Designing a minibinder against a DUF5655 domain-containing protein

The target is a DUF5655 domain-containing protein from Eubacteriales, possibly just one domain of it.

Target sequence: MDVLRFFDRRPRELELYQAFAAKVLAARPDTHIRVLKSQITLENRHGFAFVSLPRRKVGEPSVVVSIGLPYRISSPRIWMAVEPYPNRWTHHLLLSDETQLDAELMGWITEAAAFAAAK

Starting binder sequence: SKYNVDEEDLDQFKGAFIPLMDEYSPDSPEMIEALVSLEEQYGPEVMGKAIAEMIKDFEGEELAAIREIARRRSKKSPSFKKALEEFLRE

In silico complex, binder last:
Amino acid sequence: MDVLRFFDRRPRELELYQAFAAKVLAARPDTHIRVLKSQITLENRHGFAFVSLPRRKVGEPSVVVSIGLPYRISSPRIWMAVEPYPNRWTHHLLLSDETQLDAELMGWITEAAAFAAAK
Amino acid sequence: SKYNVDEEDLDQFKGAFIPLMDEYSPDSPEMIEALVSLEEQYGPEVMGKAIAEMIKDFEGEELAAIREIARRRSKKSPSFKKALEEFLRE
């Protein structure tokens, strides 16, 4: 499976993913990317971020970015958060525009990458 | 399938679960605790469908890990086992 097939007939979602991935790789060039049937994994020693497609209508072309942190982010940008066990939070964000790839999001990605690397 | 599984719950389950697979072996206390908690949060039907889909999506060592996780959880949760078997037949 490759990125083009993952985003088949979804050109806007592909652009959003490529912008996201380019920023992550620029900051963290040792990031490894695995493309699965239903999601894309960005990893160092472990997966620290995931990209998937929304399965329900969200109003405009978007991708879902998911990140793991040892705490819950308190921000309206967090679409949903799940704590499968204490001090382990998976956050889901919608990415619909490149301006959302800002210092705040990239800061959370940096924290998630450090958390994954320390395991 | 007669199960009415919310697609958003399915995506959330997968997004929470896959990072755990990177962190923990199928038999670790952390994985076991997380699966109990995720089943409580989403229900056995969401978990069953999510894992059935991941069995179709993953290969190699990752597939082996998912199958072992499913086998272990099925011993502890008859509801999950029933849902998983139903979705695997689809």

All structures and binding outcomes here come from prediction, and none has been measured.

What does Ile18His do to the starting design, our first baseline? The binder's Ile18, in helix 1, packs against the target's Gln39. Predicted binding is about the same, so the baseline stays. The histidine packs against the target's Ser38 and Gln39, hydrogen bonding to the former and, through its backbone, to the latter. Elsewhere the binder's Asp22 gains hydrogen bonds, while its Glu62 loses a salt bridge to the target's Arg34. The gains and losses may simply cancel.

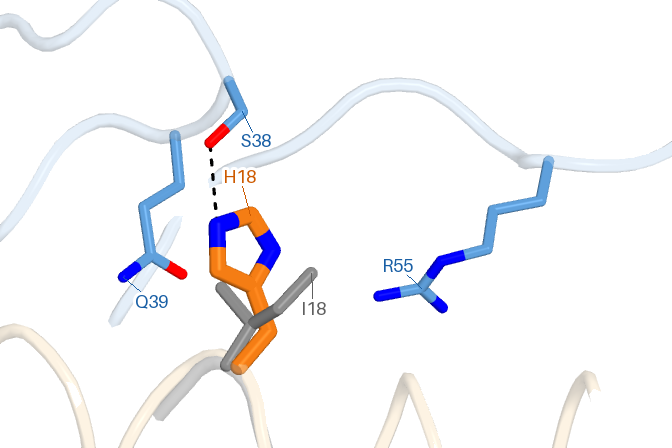
Ile18His near the target's Ser38, Gln39 and Arg55, with the old binder laid onto the new pose, the old side chain gray, the new one orange and target residues blue. The close-ups each come from a single predicted structure, whose polar contacts are dashed; some don't hold up in repeat predictions, and the text doesn't count them.

How does Glu62Asn fare? In the baseline, Glu62 on the binder's helix 4 forms that salt bridge with the target's Arg34. The modelled interaction gets far weaker, and the mutation is dropped. No reliable bound arrangement emerges. Asparagine is shorter and uncharged, so it probably suits this basic region less well, although the previous mutant lost the same bridge without harm, and the bridge alone may not explain the result.

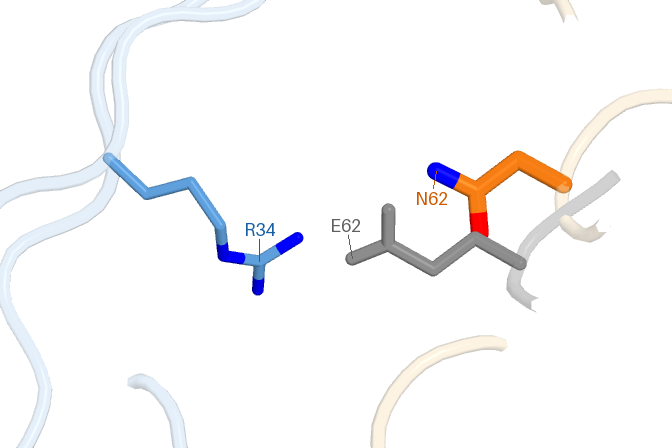
Glu62Asn beside the target's Arg34.

What happens when Glu8Arg and Asp11Gln are made together? Both lie in the binder's helix 1, where Glu8 pairs with the target's Arg56, and Asp11 packs and forms a salt bridge with the target's Arg55. The combination is computed to be unfavorable and is not kept. Its placement on the target is uncertain. Removing acids and adding a positive charge beside these arginines plausibly causes repulsion, but neither mutation can be blamed individually.

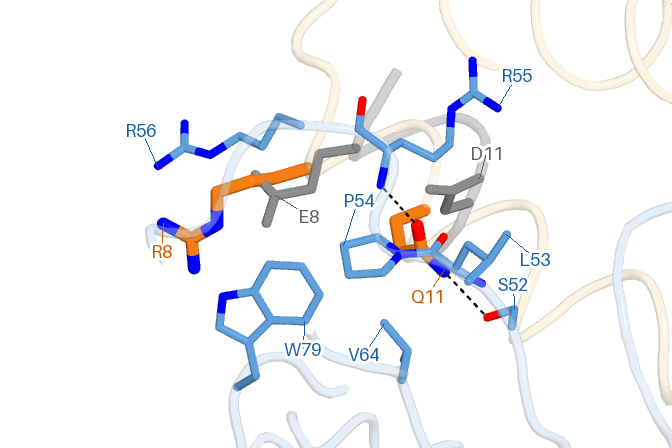
Glu8Arg and Asp11Gln by the target's Arg55, Arg56 and neighboring residues.

What is the effect of Glu23Leu? The binder's Glu23, at the end of helix 1, makes salt bridges with the target's Arg88 and Lys119 and also packs against that lysine. This mutant is expected to be a far weaker binder and is set aside. The prediction cannot settle on a complex. Leucine offers no charge to these basic side chains, which likely need an acidic partner when the binder covers them.

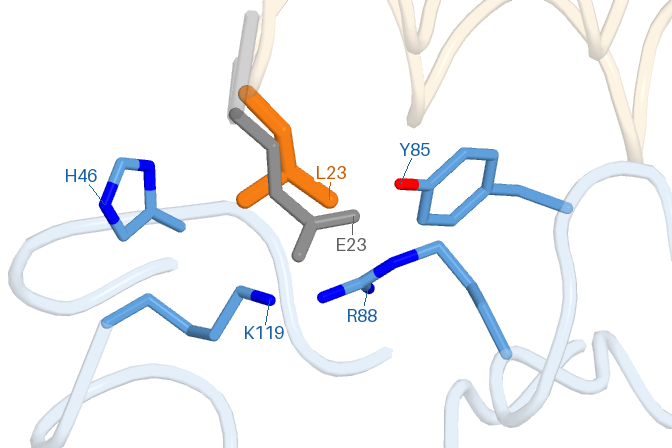
Glu23Leu among the target's His46, Tyr85, Arg88 and Lys119.

How does the design respond to Pro19Ala? Pro19 sits within the binder's helix 1 and rests on the target's Phe50. The mutant underperforms in silico, so proline stays. No trustworthy complex is available to inspect. Alanine usually suits a helix better, but the proline ring may fit the aromatic surface more fully, or bend the helix in a way the interface needs.

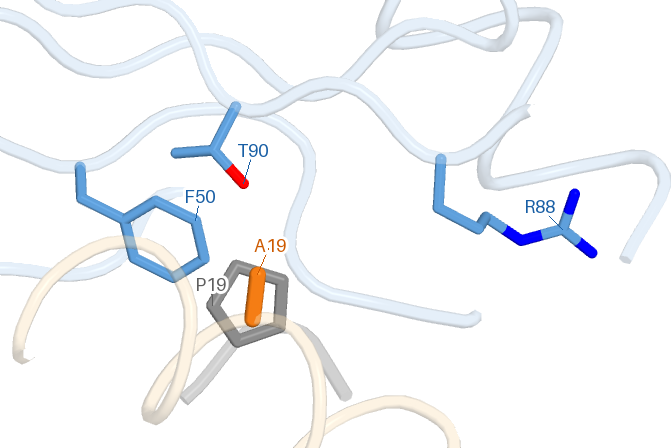
Pro19Ala near the target's Phe50, Arg88 and Thr90.

What follows from Ala16His? The methyl group of the binder's Ala16, also in helix 1, touches Val82 on a target strand. The mutation is predicted to weaken binding greatly and is discarded. The binder finds no dependable position. A likely reading is that the helix lies too close to the strand here to admit a bulky, polar ring.

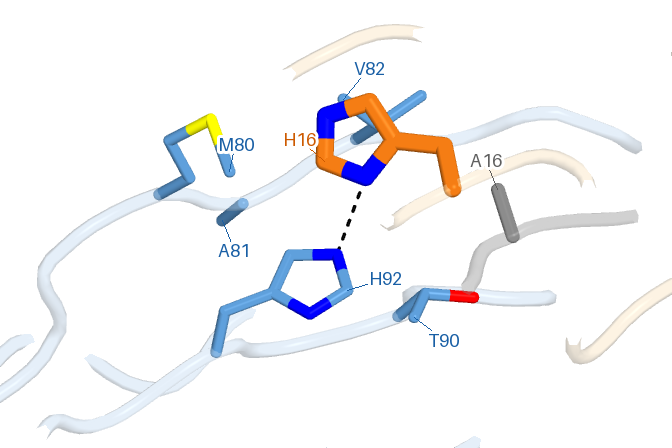
Ala16His facing the target's Met80, Val82, Thr90 and His92.

Where does Leu38Pro leave the design? Leu38, in the binder's helix 2, packs against Pro84 in a target loop. The modelled interaction gets weaker, and leucine is retained. The mutant's binding geometry is unresolved. Proline lacks both leucine's hydrophobic reach and the backbone hydrogen that a helix uses, so it may spoil the contact and distort the helix together.

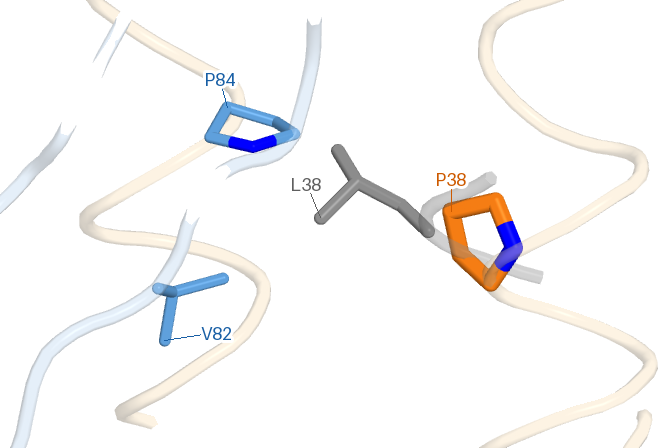
Leu38Pro beside the target's Val82 and Pro84.

What comes of Gln12His? The binder's Gln12, in helix 1, lies against the target's Met80. In silico the mutant is about level with the baseline, which remains in place. Histidine keeps the contact with the target's Met80, adds packing on its Trp79 and His92, and makes a backbone hydrogen bond to His92. There seems to be room for a ring here, but the extra contacts bring no clear predicted benefit.

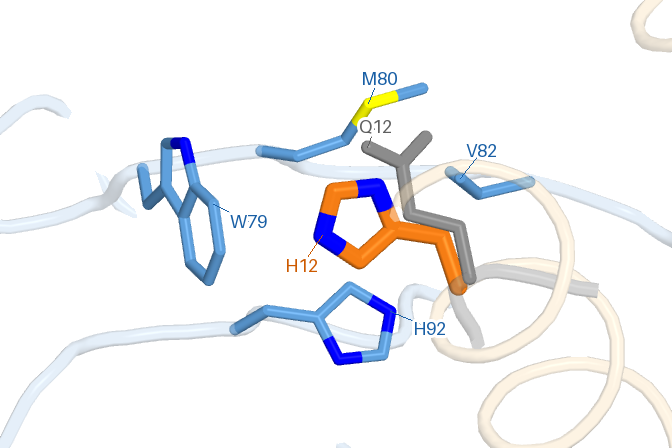
Gln12His with the target's Trp79, Met80, Val82 and His92.

How do Ile18Val and Glu23Lys behave as a pair? The binder's Ile18 contacts the target's Gln39, while its Glu23 pairs with the target's Arg88 and Lys119. The double mutant is computed to be strongly unfavorable and is abandoned. It yields no convincing complex. Lysine facing basic residues is the natural suspect, since Glu23Leu alone was also very costly, but a contribution from valine cannot be excluded.

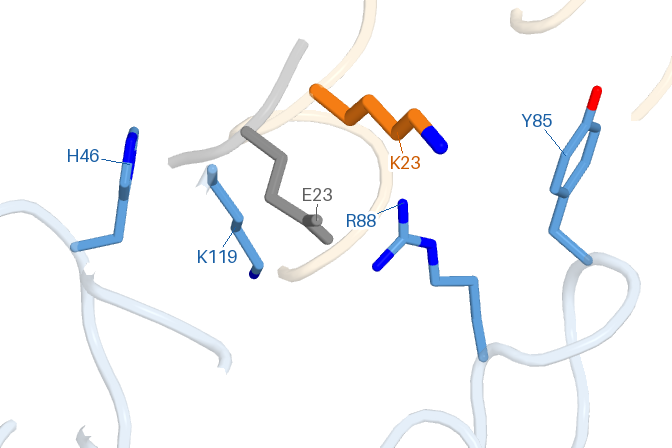
Glu23Lys among the target's His46, Tyr85, Arg88 and Lys119.

What about Glu7Ala with Asp57Ser? Glu7, in the binder's helix 1, packs on the target's Arg55. Asp57, in its helix 3, packs on the target's Leu36 and Lys37 and hydrogen bonds to Ser38 and the backbone of Lys37. Together the mutations are predicted to weaken binding, and neither is kept. The bound structure is too uncertain to interpret. Serine may be unable to reproduce the aspartate's hydrogen bonds to this loop, though this mutant cannot separate the two changes.

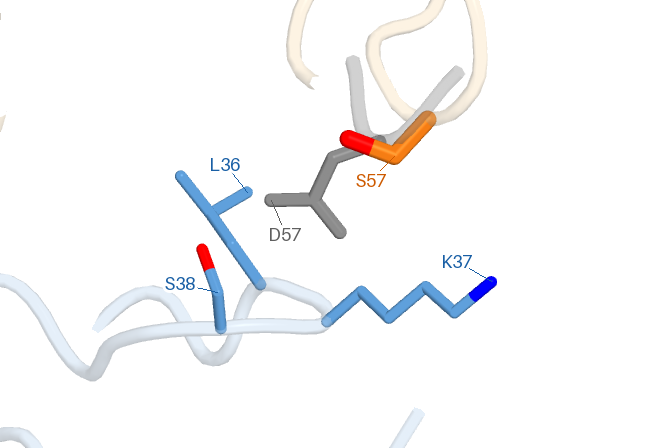
Asp57Ser by the target's Leu36, Lys37 and Ser38, with the mutant laid onto the earlier design's pose.

What does Lys14Tyr do? The binder's Lys14, in helix 1, holds its positive charge close to the target's Arg55. The modelled interaction gets far stronger, and this mutant becomes the baseline. Tyrosine packs against Arg55, probably replacing repulsion with the attraction between an aromatic ring and a cation. Nearby contacts rearrange: the binder's Leu10 reaches the target's Arg55, and the binder's Asp11 takes over the salt bridge to the target's Arg56 from Glu8.

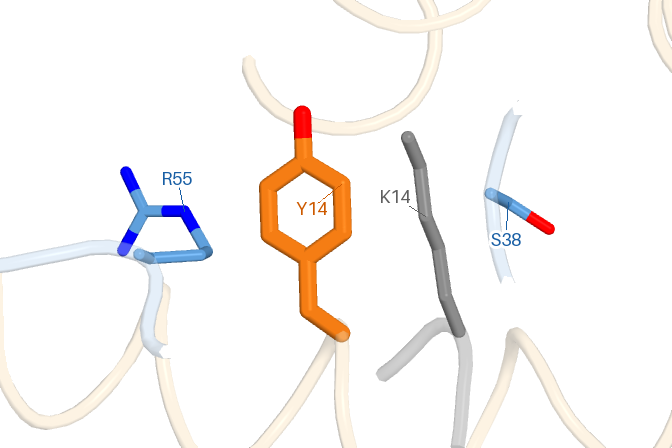
Lys14Tyr near the target's Ser38 and Arg55.

With Tyr14 in the binder, how does Glu33Arg fare? Glu33, in its helix 2, packs against the target's Tyr85. The mutant outperforms the baseline in silico and replaces it. Arginine also packs on Tyr85, and the binder's Ala34 now joins it. The electron-rich face of a tyrosine ring generally suits a positive group better than a negative one, which may explain the gain.

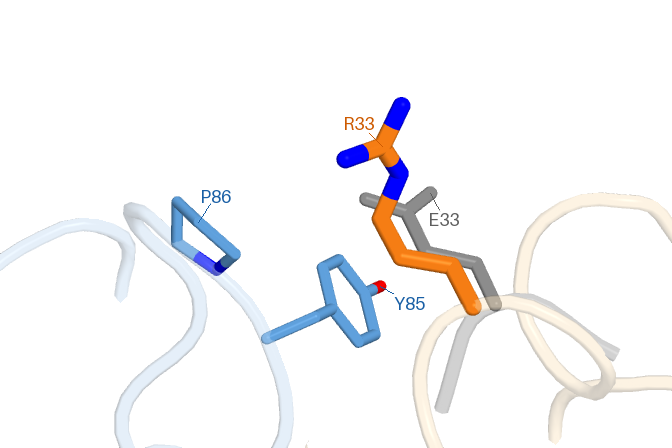
Glu33Arg beside the target's Tyr85 and Pro86.

What is the result of Asp22Ser? In the current baseline, Asp22 of the binder's helix 1 forms a salt bridge with the target's Arg34 and packs on its Thr41 and Phe50, but also lies near its acidic Glu43. The mutation is predicted to strengthen binding and is carried forward. Serine packs on the target's Thr41 and hydrogen bonds to its Gln39, while the backbone bonds to Arg34. Relief from crowding and from repulsion by Glu43 appears to outweigh the lost salt bridge.

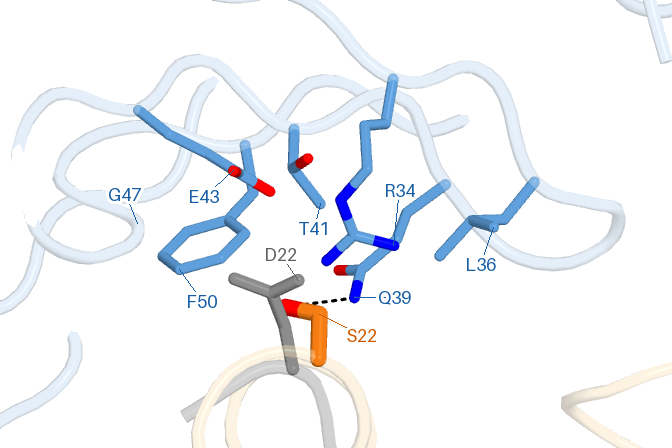
Asp22Ser with the target's Arg34, Gln39, Thr41, Glu43 and Phe50.

What happens with Ser22Gly and Phe58Leu together? The binder's Ser22 contacts the target's Arg34, Gln39 and Thr41, and its Phe58, in the loop after helix 3, packs on the target's Ser38. This mutant is expected to be a stronger binder and is the new baseline. Glycine keeps only the backbone hydrogen bond to Arg34, and leucine packs on the target's Lys37. The binder's Pro19, Glu23 and Glu62 gain packing on the target's Thr90, His46 and Ser38, respectively, while Glu23 leaves the target's Phe50. Smaller side chains may let the surfaces settle together, but the credit cannot be assigned to either mutation.

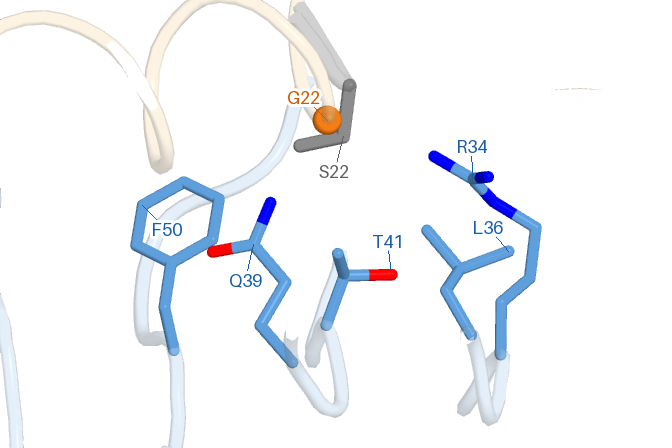
Ser22Gly near the target's Arg34, Leu36, Gln39, Thr41 and Phe50.

How does Asp11Glu compare? The binder's Asp11 now makes salt bridges with the target's Arg55 and Arg56. The modelled interaction is essentially unchanged, and aspartate stays. Glutamate preserves the bridges and adds packing on the same arginines. Their long, flexible side chains can presumably adjust to either length of acid.

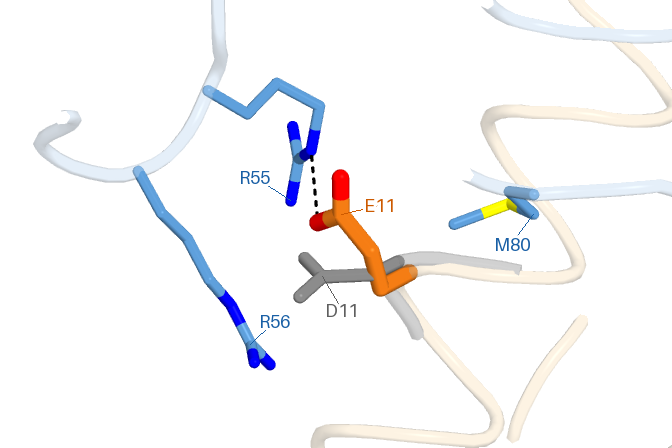
Asp11Glu by the target's Arg55, Arg56 and Met80.

And what of Asp11Leu, made at the same binder residue that pairs with the target's Arg55 and Arg56? It is computed to be roughly neutral, leaving the baseline as it is. Leucine packs on those arginines without salt bridges, and the binder's Ile18 loses contact with the target's Ser38. Nonpolar packing may substitute for charge pairing. An acid is apparently dispensable here in this baseline, which hints that Glu8Arg mattered in the earlier double mutant, although the surrounding binder was different then.

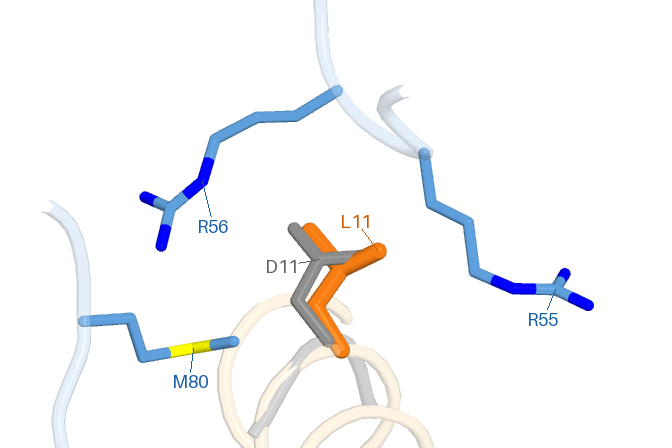
Asp11Leu by the target's Arg55, Arg56 and Met80.

What does Glu59Trp bring? Glu59, in the binder loop before helix 4, forms a salt bridge with the target's Arg5 and packs on its Lys37. The mutant is expected to bind about as well as the baseline and is not adopted. Tryptophan keeps the Lys37 contact and reaches the target's Met1, apparently trading the salt bridge for packing of similar value.

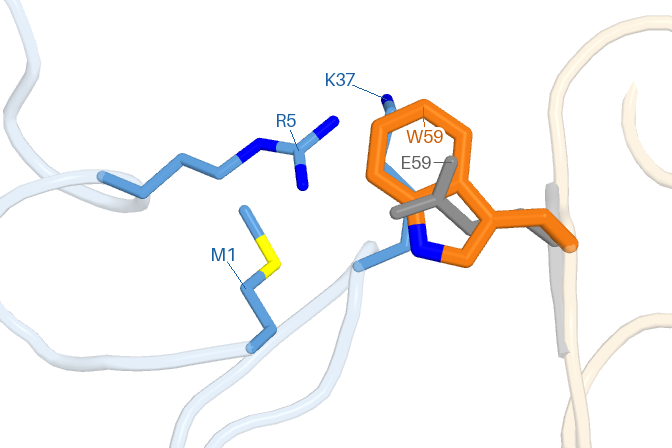
Glu59Trp with the target's Met1, Arg5 and Lys37.

How does Ile18Leu turn out? The binder's Ile18 now packs on the target's Ser38 and Gln39, with a backbone hydrogen bond to Gln39. Predicted binding hardly moves, so isoleucine remains. Leucine loses the packing but keeps the backbone bond. Taken with the histidine result, this suggests that the exact side chain matters little here.

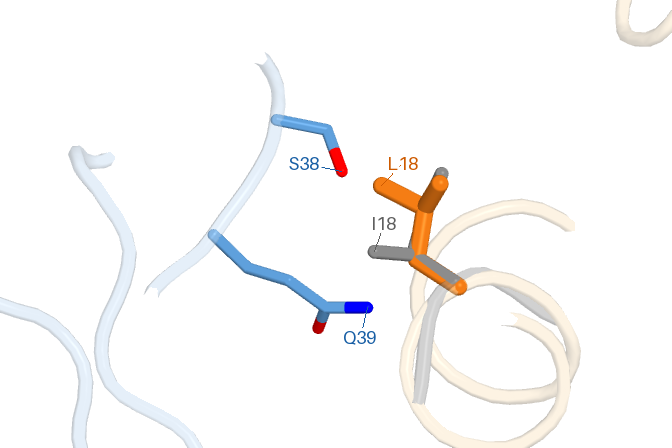
Ile18Leu beside the target's Ser38 and Gln39.

What effect does Glu7Lys have? By this stage the binder's Glu7 only grazes the target's Arg55 and Arg56. The mutant performs much like the baseline in silico and is not kept. Lysine makes no lasting contact with the target, so it can probably point into solvent and avoid the arginines.

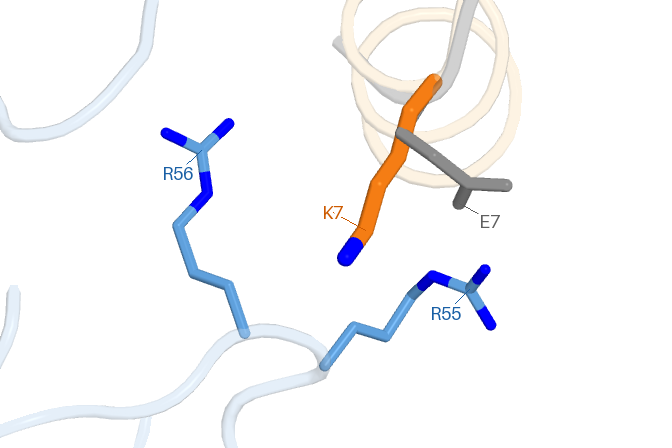
Glu7Lys near the target's Arg55 and Arg56.

The best design overall carries Lys14Tyr, Asp22Gly (reached through serine), Glu33Arg and Phe58Leu. It is predicted to bind far more strongly than the starting design, and its interface is modelled with confidence.

Final binder sequence: SKYNVDEEDLDQFYGAFIPLMGEYSPDSPEMIRALVSLEEQYGPEVMGKAIAEMIKDLEGEELAAIREIARRRSKKSPSFKKALEEFLRE

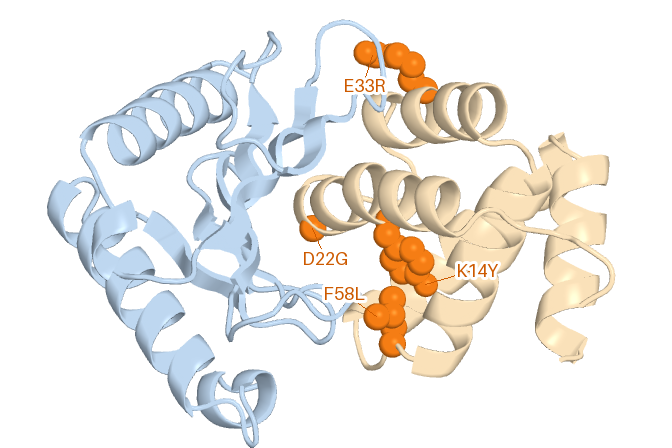
The whole final complex, with the target pale blue, the binder pale orange and the side chains that differ from the start as orange spheres.

What, then, does this target want? Along the binder's helix 1, the predictions favor tyrosine at 14 against the target's Arg55, a small alanine at 16 against Val82, proline at 19 against Phe50 and Thr90, and glutamate at 23 to meet Arg88 and Lys119. At binder position 22 they favor a small, uncharged residue whose backbone can bond to the target's Arg34. On helix 2, they favor arginine at 33 and leucine at 38 against the target's Tyr85 and Pro84. Further along the binder, they support keeping Glu62, which finally packs and hydrogen bonds along the target loop from Leu36 to Ser38 while the binder's Glu61 pairs with the target's Arg34. Leucine at binder position 58 is supported only together with glycine at 22.

Binder positions 7, 11, 12, 18 and 59 accept the single substitutions tried with little predicted change, so extra contacts alone are a poor guide. The predictions argue against lysine at binder position 14, a bulky ring at 16, an acid at 22, loss of the acid at 23 or 62, and proline at 38. Although the target presents many basic residues, the predictions favor placing acids selectively, with aromatic, small or even positive side chains where the local surface suits them.